Biochemist: Which surface of this Klebsiella fimbria/pilus periplasmic chaperone does the nanobody cover?

Target: RFIQQSRLAIVDETSPAKDSFITTPPLFRLKAGEKGFVRILRTGKPMPEDRESMLWLNIKGIPATDDVSDKNIVQFAINSRIKLIYRPAALKNAIPEEFAQKLQWSNDGRVIKVKNDSPLYMNFSEIFINGKAVPEAWFVAPYSTIRIPVANASPAGKKEITWSVINDYGMSGPKYKAIIQ

Starting nanobody: QVQLVESGGGSVQAGGSLRLSCAASGRTSSLEAMAWFRQAPGKERENVAVIPLDTDRTYYAESVKGRFTISRDNAKNTVYLQMNSLKPEDTAVYYCAALDKDSPKGFSPDAYAYWGQGTQVTVSS

Here is the predicted structure of the unmutated complex.
Amino acid sequence: RFIQQSRLAIVDETSPAKDSFITTPPLFRLKAGEKGFVRILRTGKPMPEDRESMLWLNIKGIPATDDVSDKNIVQFAINSRIKLIYRPAALKNAIPEEFAQKLQWSNDGRVIKVKNDSPLYMNFSEIFINGKAVPEAWFVAPYSTIRIPVANASPAGKKEITWSVINDYGMSGPKYKAIIQ
Amino acid sequence: QVQLVESGGGSVQAGGSLRLSCAASGRTSSLEAMAWFRQAPGKERENVAVIPLDTDRTYYAESVKGRFTISRDNAKNTVYLQMNSLKPEDTAVYYCAALDKDSPKGFSPDAYAYWGQGTQVTVSS
């Protein structure tokens, strides 16, 4: 008589930071269109105090079933991974877009490289090379360099790079420009 | 726990101005930031402006920079959106929202814990 359309959501932390944080509740029932809340609590080993750290929050949606008898039931678990960025208290006043201005762009022939010499993750909202948008989402970890392959990159000639990063409130920051060889 | 009430919406000709207000009540000390969002028919809700409550910095969507100004009156627990040089594409329902100190700062409307009911702004050409 009673049919309940609900999903179980299981939340866990990934291995890089599992000793430093816990989530609660670890399991809860969620109906279609409902919102649930998860607390993330700092409990364990300290994270680095001089830079941001990235955590992965895994959320598994498991269909609830109230019939376990003779059915051949194929259960589908839906995994969602959410990127969480932890910022130490020493960096609480840091402004991502101010560091984004100082990103160092270079060209090594086939790929564009960007070096982030800052303690913050640089999450790009947009990147343009000679006016052409770079597809897909890109980020650069603190004190790291990434390589961005571009299909139409020429090994010769000046390249104009225009970029912006997502600020702490989910908005695009200022657009910056650099010209590289 | 926190209630947000918008006012000041209405109709205006292109090039005109409107000022929206958002009065906050309840446990307002738990808030980290207040923001304005808007949603035009058939489009996703977008963040328009944010004012953190502890730094006095302001943040704007590129589409409204130079035309819109977010401000606050701490004595009244009220945030304003001054909208100048309005364009027909500014037509939307405008929502006040607030970010709780216990929430992570987020890239989406889902990070905001408290919402007003919205106020219609219509800009005719």

Structural biologist: Mainly the target's loop from Asp168 to Met171, plus Ile95. Edited residues are always the nanobody's, and numbering is sequential along each chain. All structures and binding effects here are computed, not measured.

Biochemist: What happens with Val50→Trp, Arg57→Asn and Tyr112→Val?

Structural biologist: The modelled interaction gets much weaker, with no reliable pose. In CDR2, Val50 starts against target Tyr169 and Met171, and Arg57 against Ile95; CDR3's Tyr112 grazes Tyr169. Tryptophan may crowd the loop.

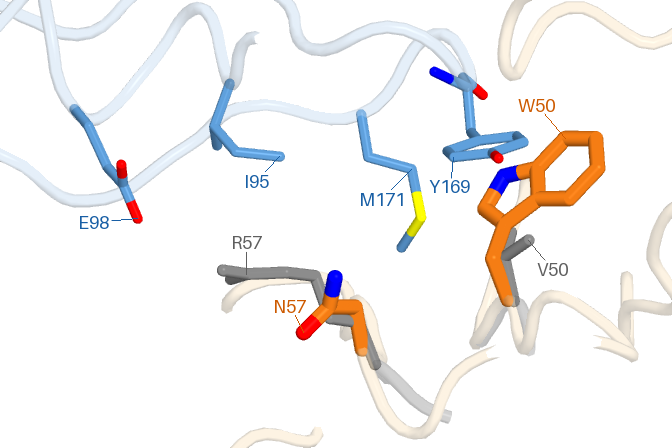
Arg57→Asn and Val50→Trp on the earlier pose near Ile95, Tyr169 and Met171, with old side chains gray, new ones orange and target residues blue. Dashes in these pictures mark polar contacts in a single prediction; the text follows the consensus of the predictions, so the two can differ.

Biochemist: And Pro52→Asn, Tyr59→His and Tyr112→Arg?

Structural biologist: Predicted binding hardly changes. In CDR2, Asn52 hydrogen-bonds to target Tyr169, where proline only packs. His59 keeps tyrosine's contact with that ring and adds hydrogen bonds to target Glu97 and Asn167, while Arg112 loses touch. Extra hydrogen bonds bring no net gain.

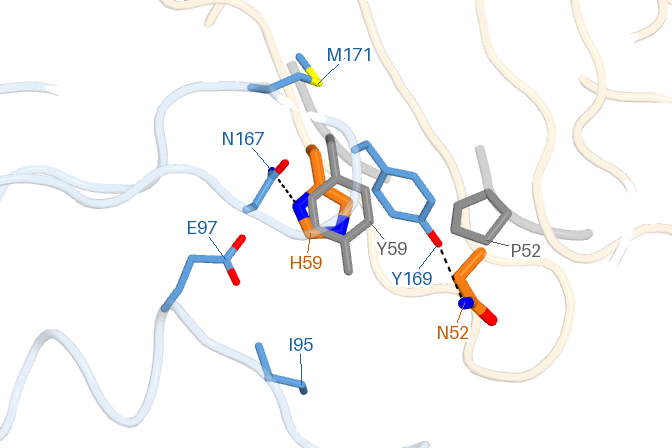
Tyr59→His and Pro52→Asn near target Glu97, Asn167 and Tyr169.

Biochemist: What about Glu32→Val, Tyr59→Phe and Tyr112→Lys?

Structural biologist: They are predicted to weaken binding sharply, leaving the placement uncertain. All three original residues, including CDR1's Glu32, touch target Tyr169. Phenylalanine removes only a hydroxyl, but its effect cannot be separated from the charge changes.

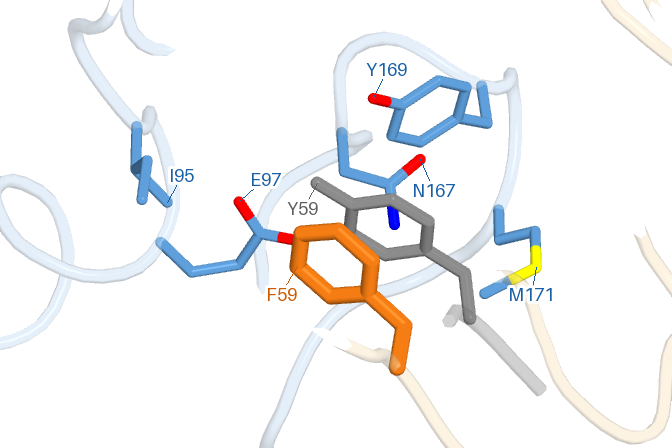
Tyr59→Phe near target Asn167, Tyr169 and Met171.

Biochemist: Suppose the step is Val50→Thr, Tyr59→Lys and Tyr112→Phe?

Structural biologist: The modelled interaction gets far weaker, and no dependable pose emerges. Threonine puts a hydroxyl where valine meets target Tyr169 and Met171, and lysine replaces a ring, so hydrophobic packing may suffer.

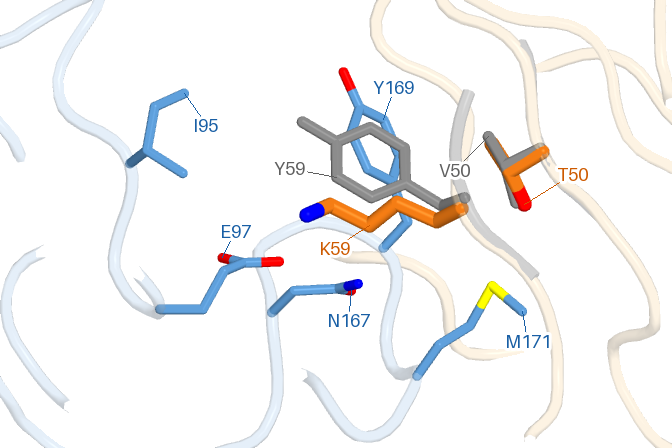
Tyr59→Lys and Val50→Thr on the earlier pose, near target Tyr169 and Met171.

Biochemist: How do Arg57→Trp, Lys105→Asn and Tyr112→Met fare?

Structural biologist: They are predicted to weaken binding greatly, without a settled pose. CDR3's Lys105 lies along target Asp168 and Tyr169, and asparagine lacks its reach and charge, though the other edits could also be responsible.

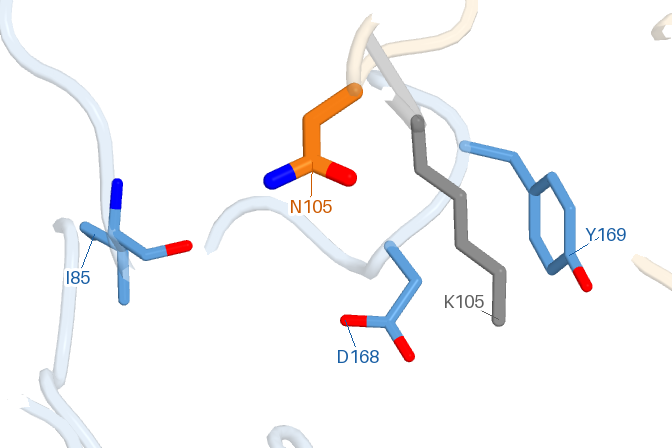
Lys105→Asn on the earlier pose, near target Asp168 and Tyr169.

Biochemist: What of Pro52→Thr, Tyr59→Ser and Gly106→Lys?

Structural biologist: The modelled interaction stays about level. Thr52 still contacts target Tyr169, while Ser59 trades that ring for Met171 and a hydrogen bond to Asn167. Position 106 loses its backbone bond to target Gly170, but nanobody Glu32 gains a hydrogen bond to Tyr169, perhaps compensating.

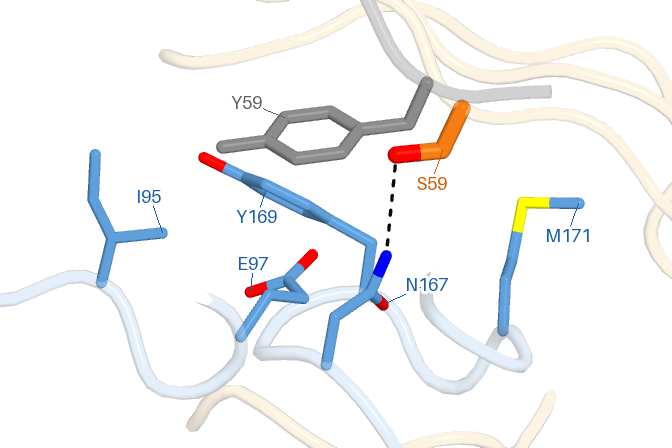
Tyr59→Ser near target Asn167, Tyr169 and Met171.

Biochemist: What do Lys105→Arg and Phe107→Ser do?

Structural biologist: They are predicted to strengthen binding. Arg105 keeps lysine's packing and adds a salt bridge to target Asp168 and a hydrogen bond to Tyr169, despite sitting near positively charged Arg87. Where Phe107 only brushes target Gly170, Ser107 rests against it and bonds backbone to backbone with Tyr169. A smaller side chain probably lets the loops approach. Both edits carry forward, making this the incumbent, our best design so far.

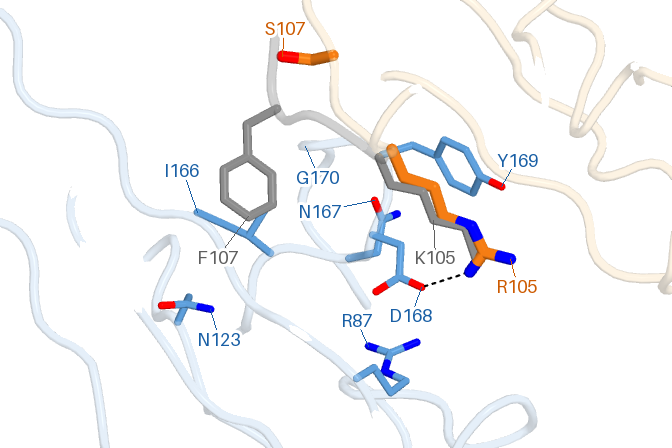
Lys105→Arg and Phe107→Ser near target Arg87, Asp168, Tyr169 and Gly170.

Biochemist: And adding Pro52→Ala, Asp110→Ser and Ala111→Leu?

Structural biologist: The modelled interaction gets stronger, though the contacts don't explain why. Ala52 touches target Tyr169 less than proline does, Ser110 gives up a salt bridge to target Lys35, and neither residue at 111 makes lasting contact. All three join the incumbent.

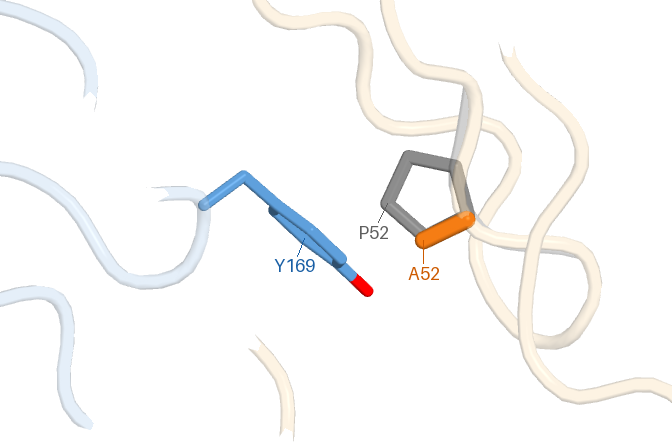
Pro52→Ala beside target Tyr169.

Biochemist: What comes of Gly106→Ser, Ser107→Leu and Ala113→Lys?

Structural biologist: A much weaker modelled interaction, in a shifted pose. Gly106's backbone bond, by now to target Asp168, disappears, as does Ser107's to Tyr169. Leucine instead leans on Tyr169 and Met171, while CDR3's position 113 stays clear. Added bulk may disrupt the backbone pairing.

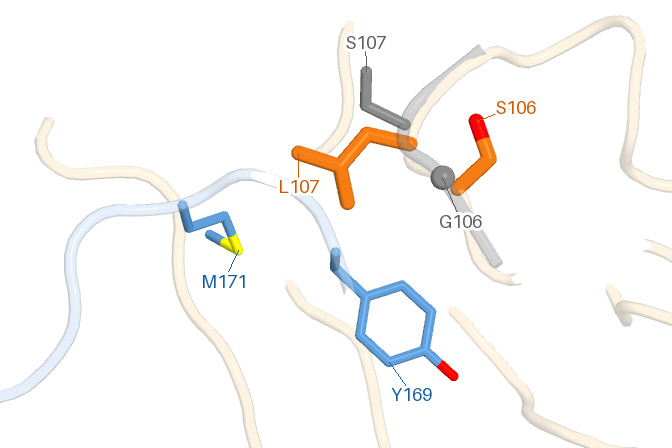
Ser107→Leu and Gly106→Ser near target Tyr169 and Met171, with the old binder overlaid on the new pose.

Biochemist: How about Arg57→His and Arg105→Lys?

Structural biologist: Predicted binding is essentially unchanged. His57 still meets target Ile95, and Lys105 keeps the Asp168 salt bridge, although the hydrogen bonds from positions 105 and 107 to Tyr169 go. Either long, positive side chain seems to serve at 105. The incumbent stays.

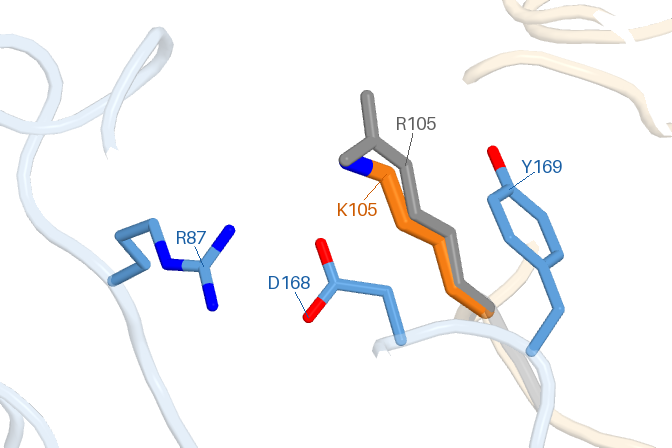
Arg105→Lys near target Arg87, Asp168 and Tyr169.

Biochemist: And Val50→Gly, Tyr59→Trp and Arg105→Leu?

Structural biologist: This step is predicted to weaken binding substantially. Gly50 loses target Tyr169, and Trp59 exchanges Asn167 for Met171. Leu105 still lies against target Asp168 and Tyr169 but can form neither the salt bridge nor the hydrogen bond, suggesting packing alone is insufficient.

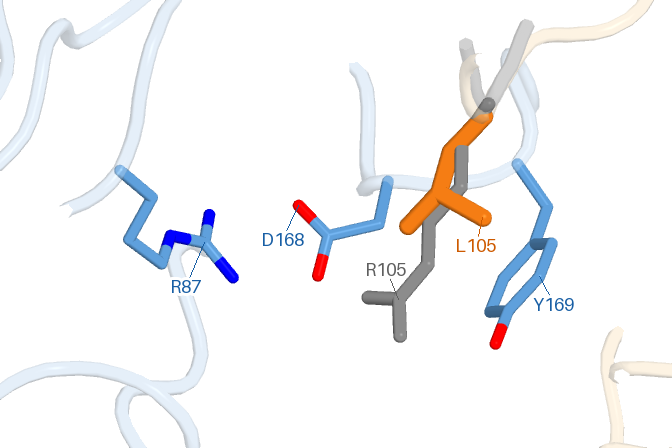
Arg105→Leu near target Arg87, Asp168 and Tyr169.

Biochemist: Where do Tyr59→Ile, Ser107→Gly and Ala113→Gln lead?

Structural biologist: To a far weaker modelled interaction. The nanobody shifts, Ile59 swaps target Asn167 for Met171, and Gln113 stays clear. Gly107 loses the backbone bond to target Tyr169, perhaps through added flexibility, so smallness alone may not suffice.

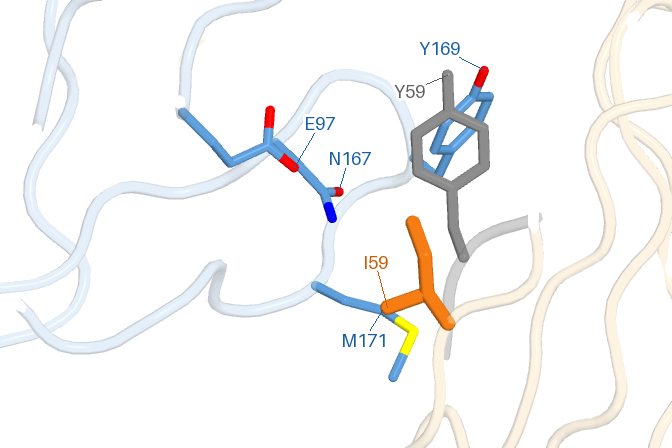
Tyr59→Ile near target Asn167, Tyr169 and Met171.

Biochemist: What about Ala33→Leu, Arg105→Ser and Ser107→Asp?

Structural biologist: The modelled interaction gets drastically weaker, with no trustworthy pose. CDR1's Ala33 sits against target Tyr169, where leucine may not fit. The other edits remove a positive charge and add a negative one near the target's acidic Asp168.

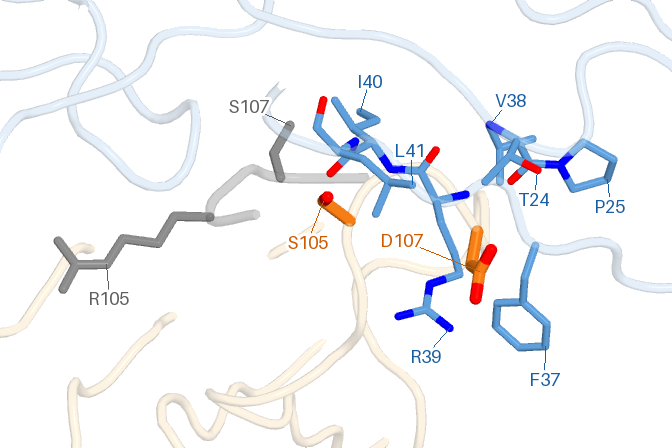
Arg105→Ser and Ser107→Asp on the earlier pose, with target Phe37, Val38 and Arg39.

Biochemist: And Tyr59→Arg with Gly106→Lys?

Structural biologist: Together they are predicted to weaken binding greatly. The pose moves, Arg59 leaves target Asn167 and Tyr169 for a salt bridge with Glu97, and Lys106 loses the backbone bond to Asp168. Lys106 appears earlier without a net penalty, so its effect may depend on its neighbours.

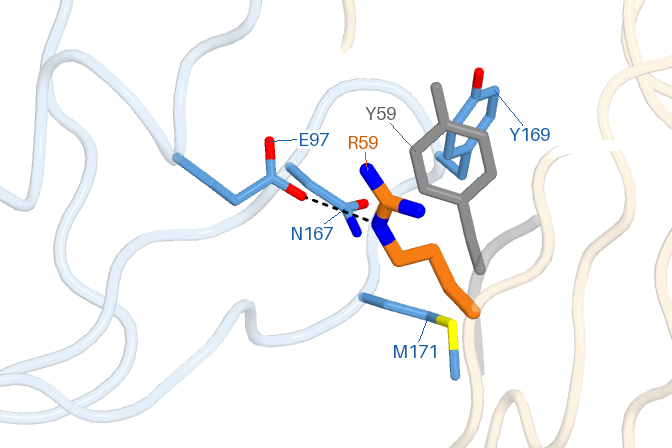
Tyr59→Arg near target Glu97, Asn167 and Tyr169.

Biochemist: What follows from Arg105→Glu, Gly106→Leu and Tyr112→Val?

Structural biologist: A much weaker modelled interaction, with the placement unresolved. Glutamate would repel target Asp168, arginine's salt-bridge partner, and leucine may hinder the backbone pairing beside it. Valine also removes a ring that grazes target Tyr169.

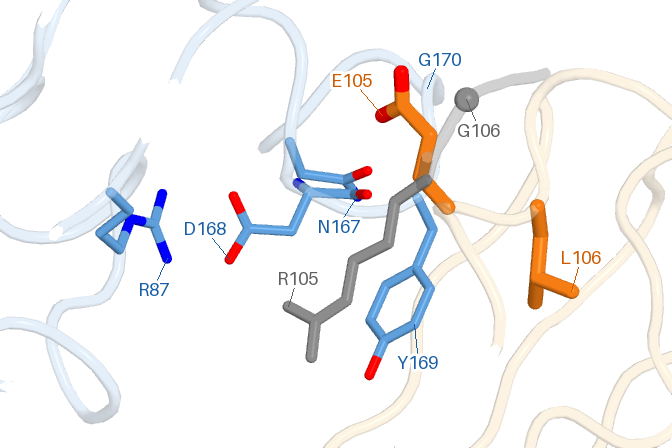
Arg105→Glu and Gly106→Leu near target Arg87, Asp168 and Tyr169.

Biochemist: And reverting with Ser107→Phe and Leu111→Ala?

Structural biologist: That is predicted to weaken binding. Phe107 settles against target Asn123 and Ile166, giving up the backbone bond to Tyr169, and nanobody Arg105 loses Tyr169 too. Position 111 makes no steady contact either way, so phenylalanine is the likelier cause.

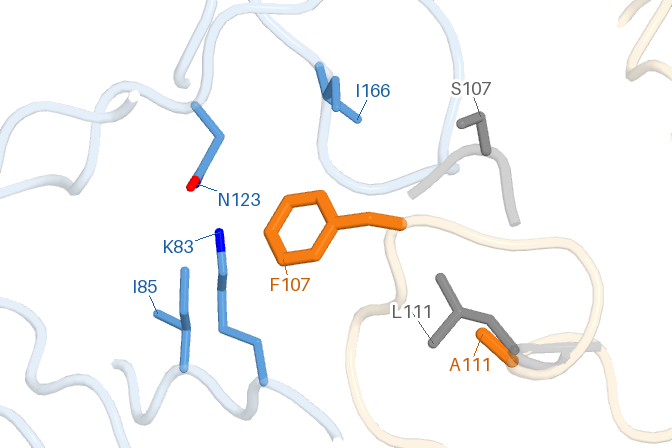
Ser107→Phe and Leu111→Ala near target Asn123 and Ile166, with the old binder overlaid on the new pose.

Biochemist: How do Tyr59→Asp, Leu99→Ser and Arg105→Thr fare?

Structural biologist: The modelled interaction gets far weaker, and no convincing pose remains. All three original residues touch target Tyr169, CDR3's Leu99 only lightly. Short polar replacements would probably uncover that ring, and threonine cannot form a salt bridge with Asp168.

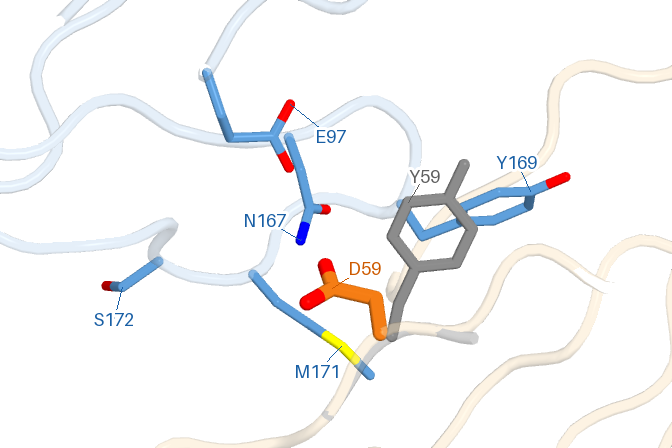
Tyr59→Asp on the earlier pose, near target Glu97, Asn167 and Tyr169.

Biochemist: And Glu32→Lys, Tyr112→Phe and Ala113→Leu?

Structural biologist: They are predicted to weaken binding. Lys32 loses glutamate's light contact with target Tyr169, Phe112 still grazes it, and Leu113 stays clear. The pose shifts, and nanobody Tyr59 and Arg105 lose their packing against target Asn167 and Asp168, respectively, hinting that peripheral edits can unsettle the centre.

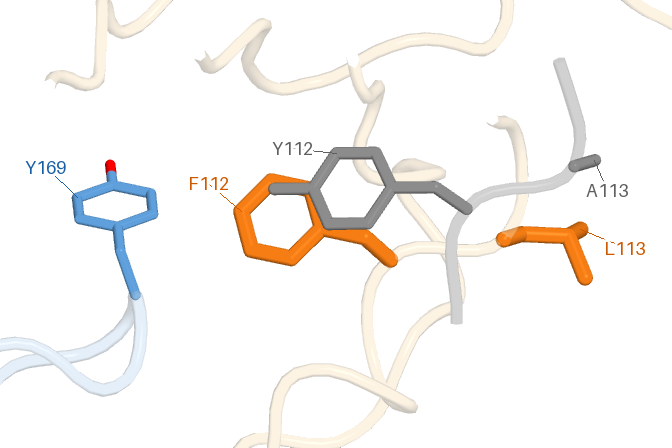
Tyr112→Phe and Ala113→Leu with target Tyr169.

Biochemist: Which design is best overall?

Structural biologist: The incumbent carrying Pro52→Ala, Lys105→Arg, Phe107→Ser, Asp110→Ser and Ala111→Leu. Its modelled interaction is much stronger than at the start, and its predicted interface is moderately confident.

Final nanobody: QVQLVESGGGSVQAGGSLRLSCAASGRTSSLEAMAWFRQAPGKERENVAVIALDTDRTYYAESVKGRFTISRDNAKNTVYLQMNSLKPEDTAVYYCAALDKDSPRGSSPSLYAYWGQGTQVTVSS

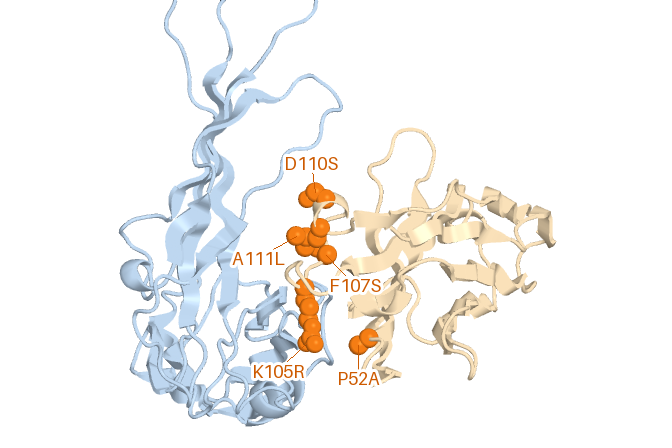
The final complex, target pale blue and nanobody pale orange, with side chains that differ from the start as orange spheres.

Biochemist: So what does this target want from a binder?

Structural biologist: The predictions favor surrounding target Tyr169 with compact Ala33 and Val50 and aromatic Tyr59. Histidine or serine, each hydrogen-bonding to target Asn167, also seems tolerated at 59. In CDR3 they favor arginine or lysine at 105 facing target Asp168, then Gly106 and Ser107 pairing with the loop's backbone.

At the rim, Arg57 or histidine covers target Ile95, and Pro104 meets target Leu84. Framework residues Asn47, Glu62 and Lys65 engage target Met171, Lys175 and the Ser172 backbone, respectively.

The predictions argue against losing the positive charge at 105, putting bulk at 107, or replacing the compact residues at 33 and 50. Since the edits always come in groups, each preference remains an inference.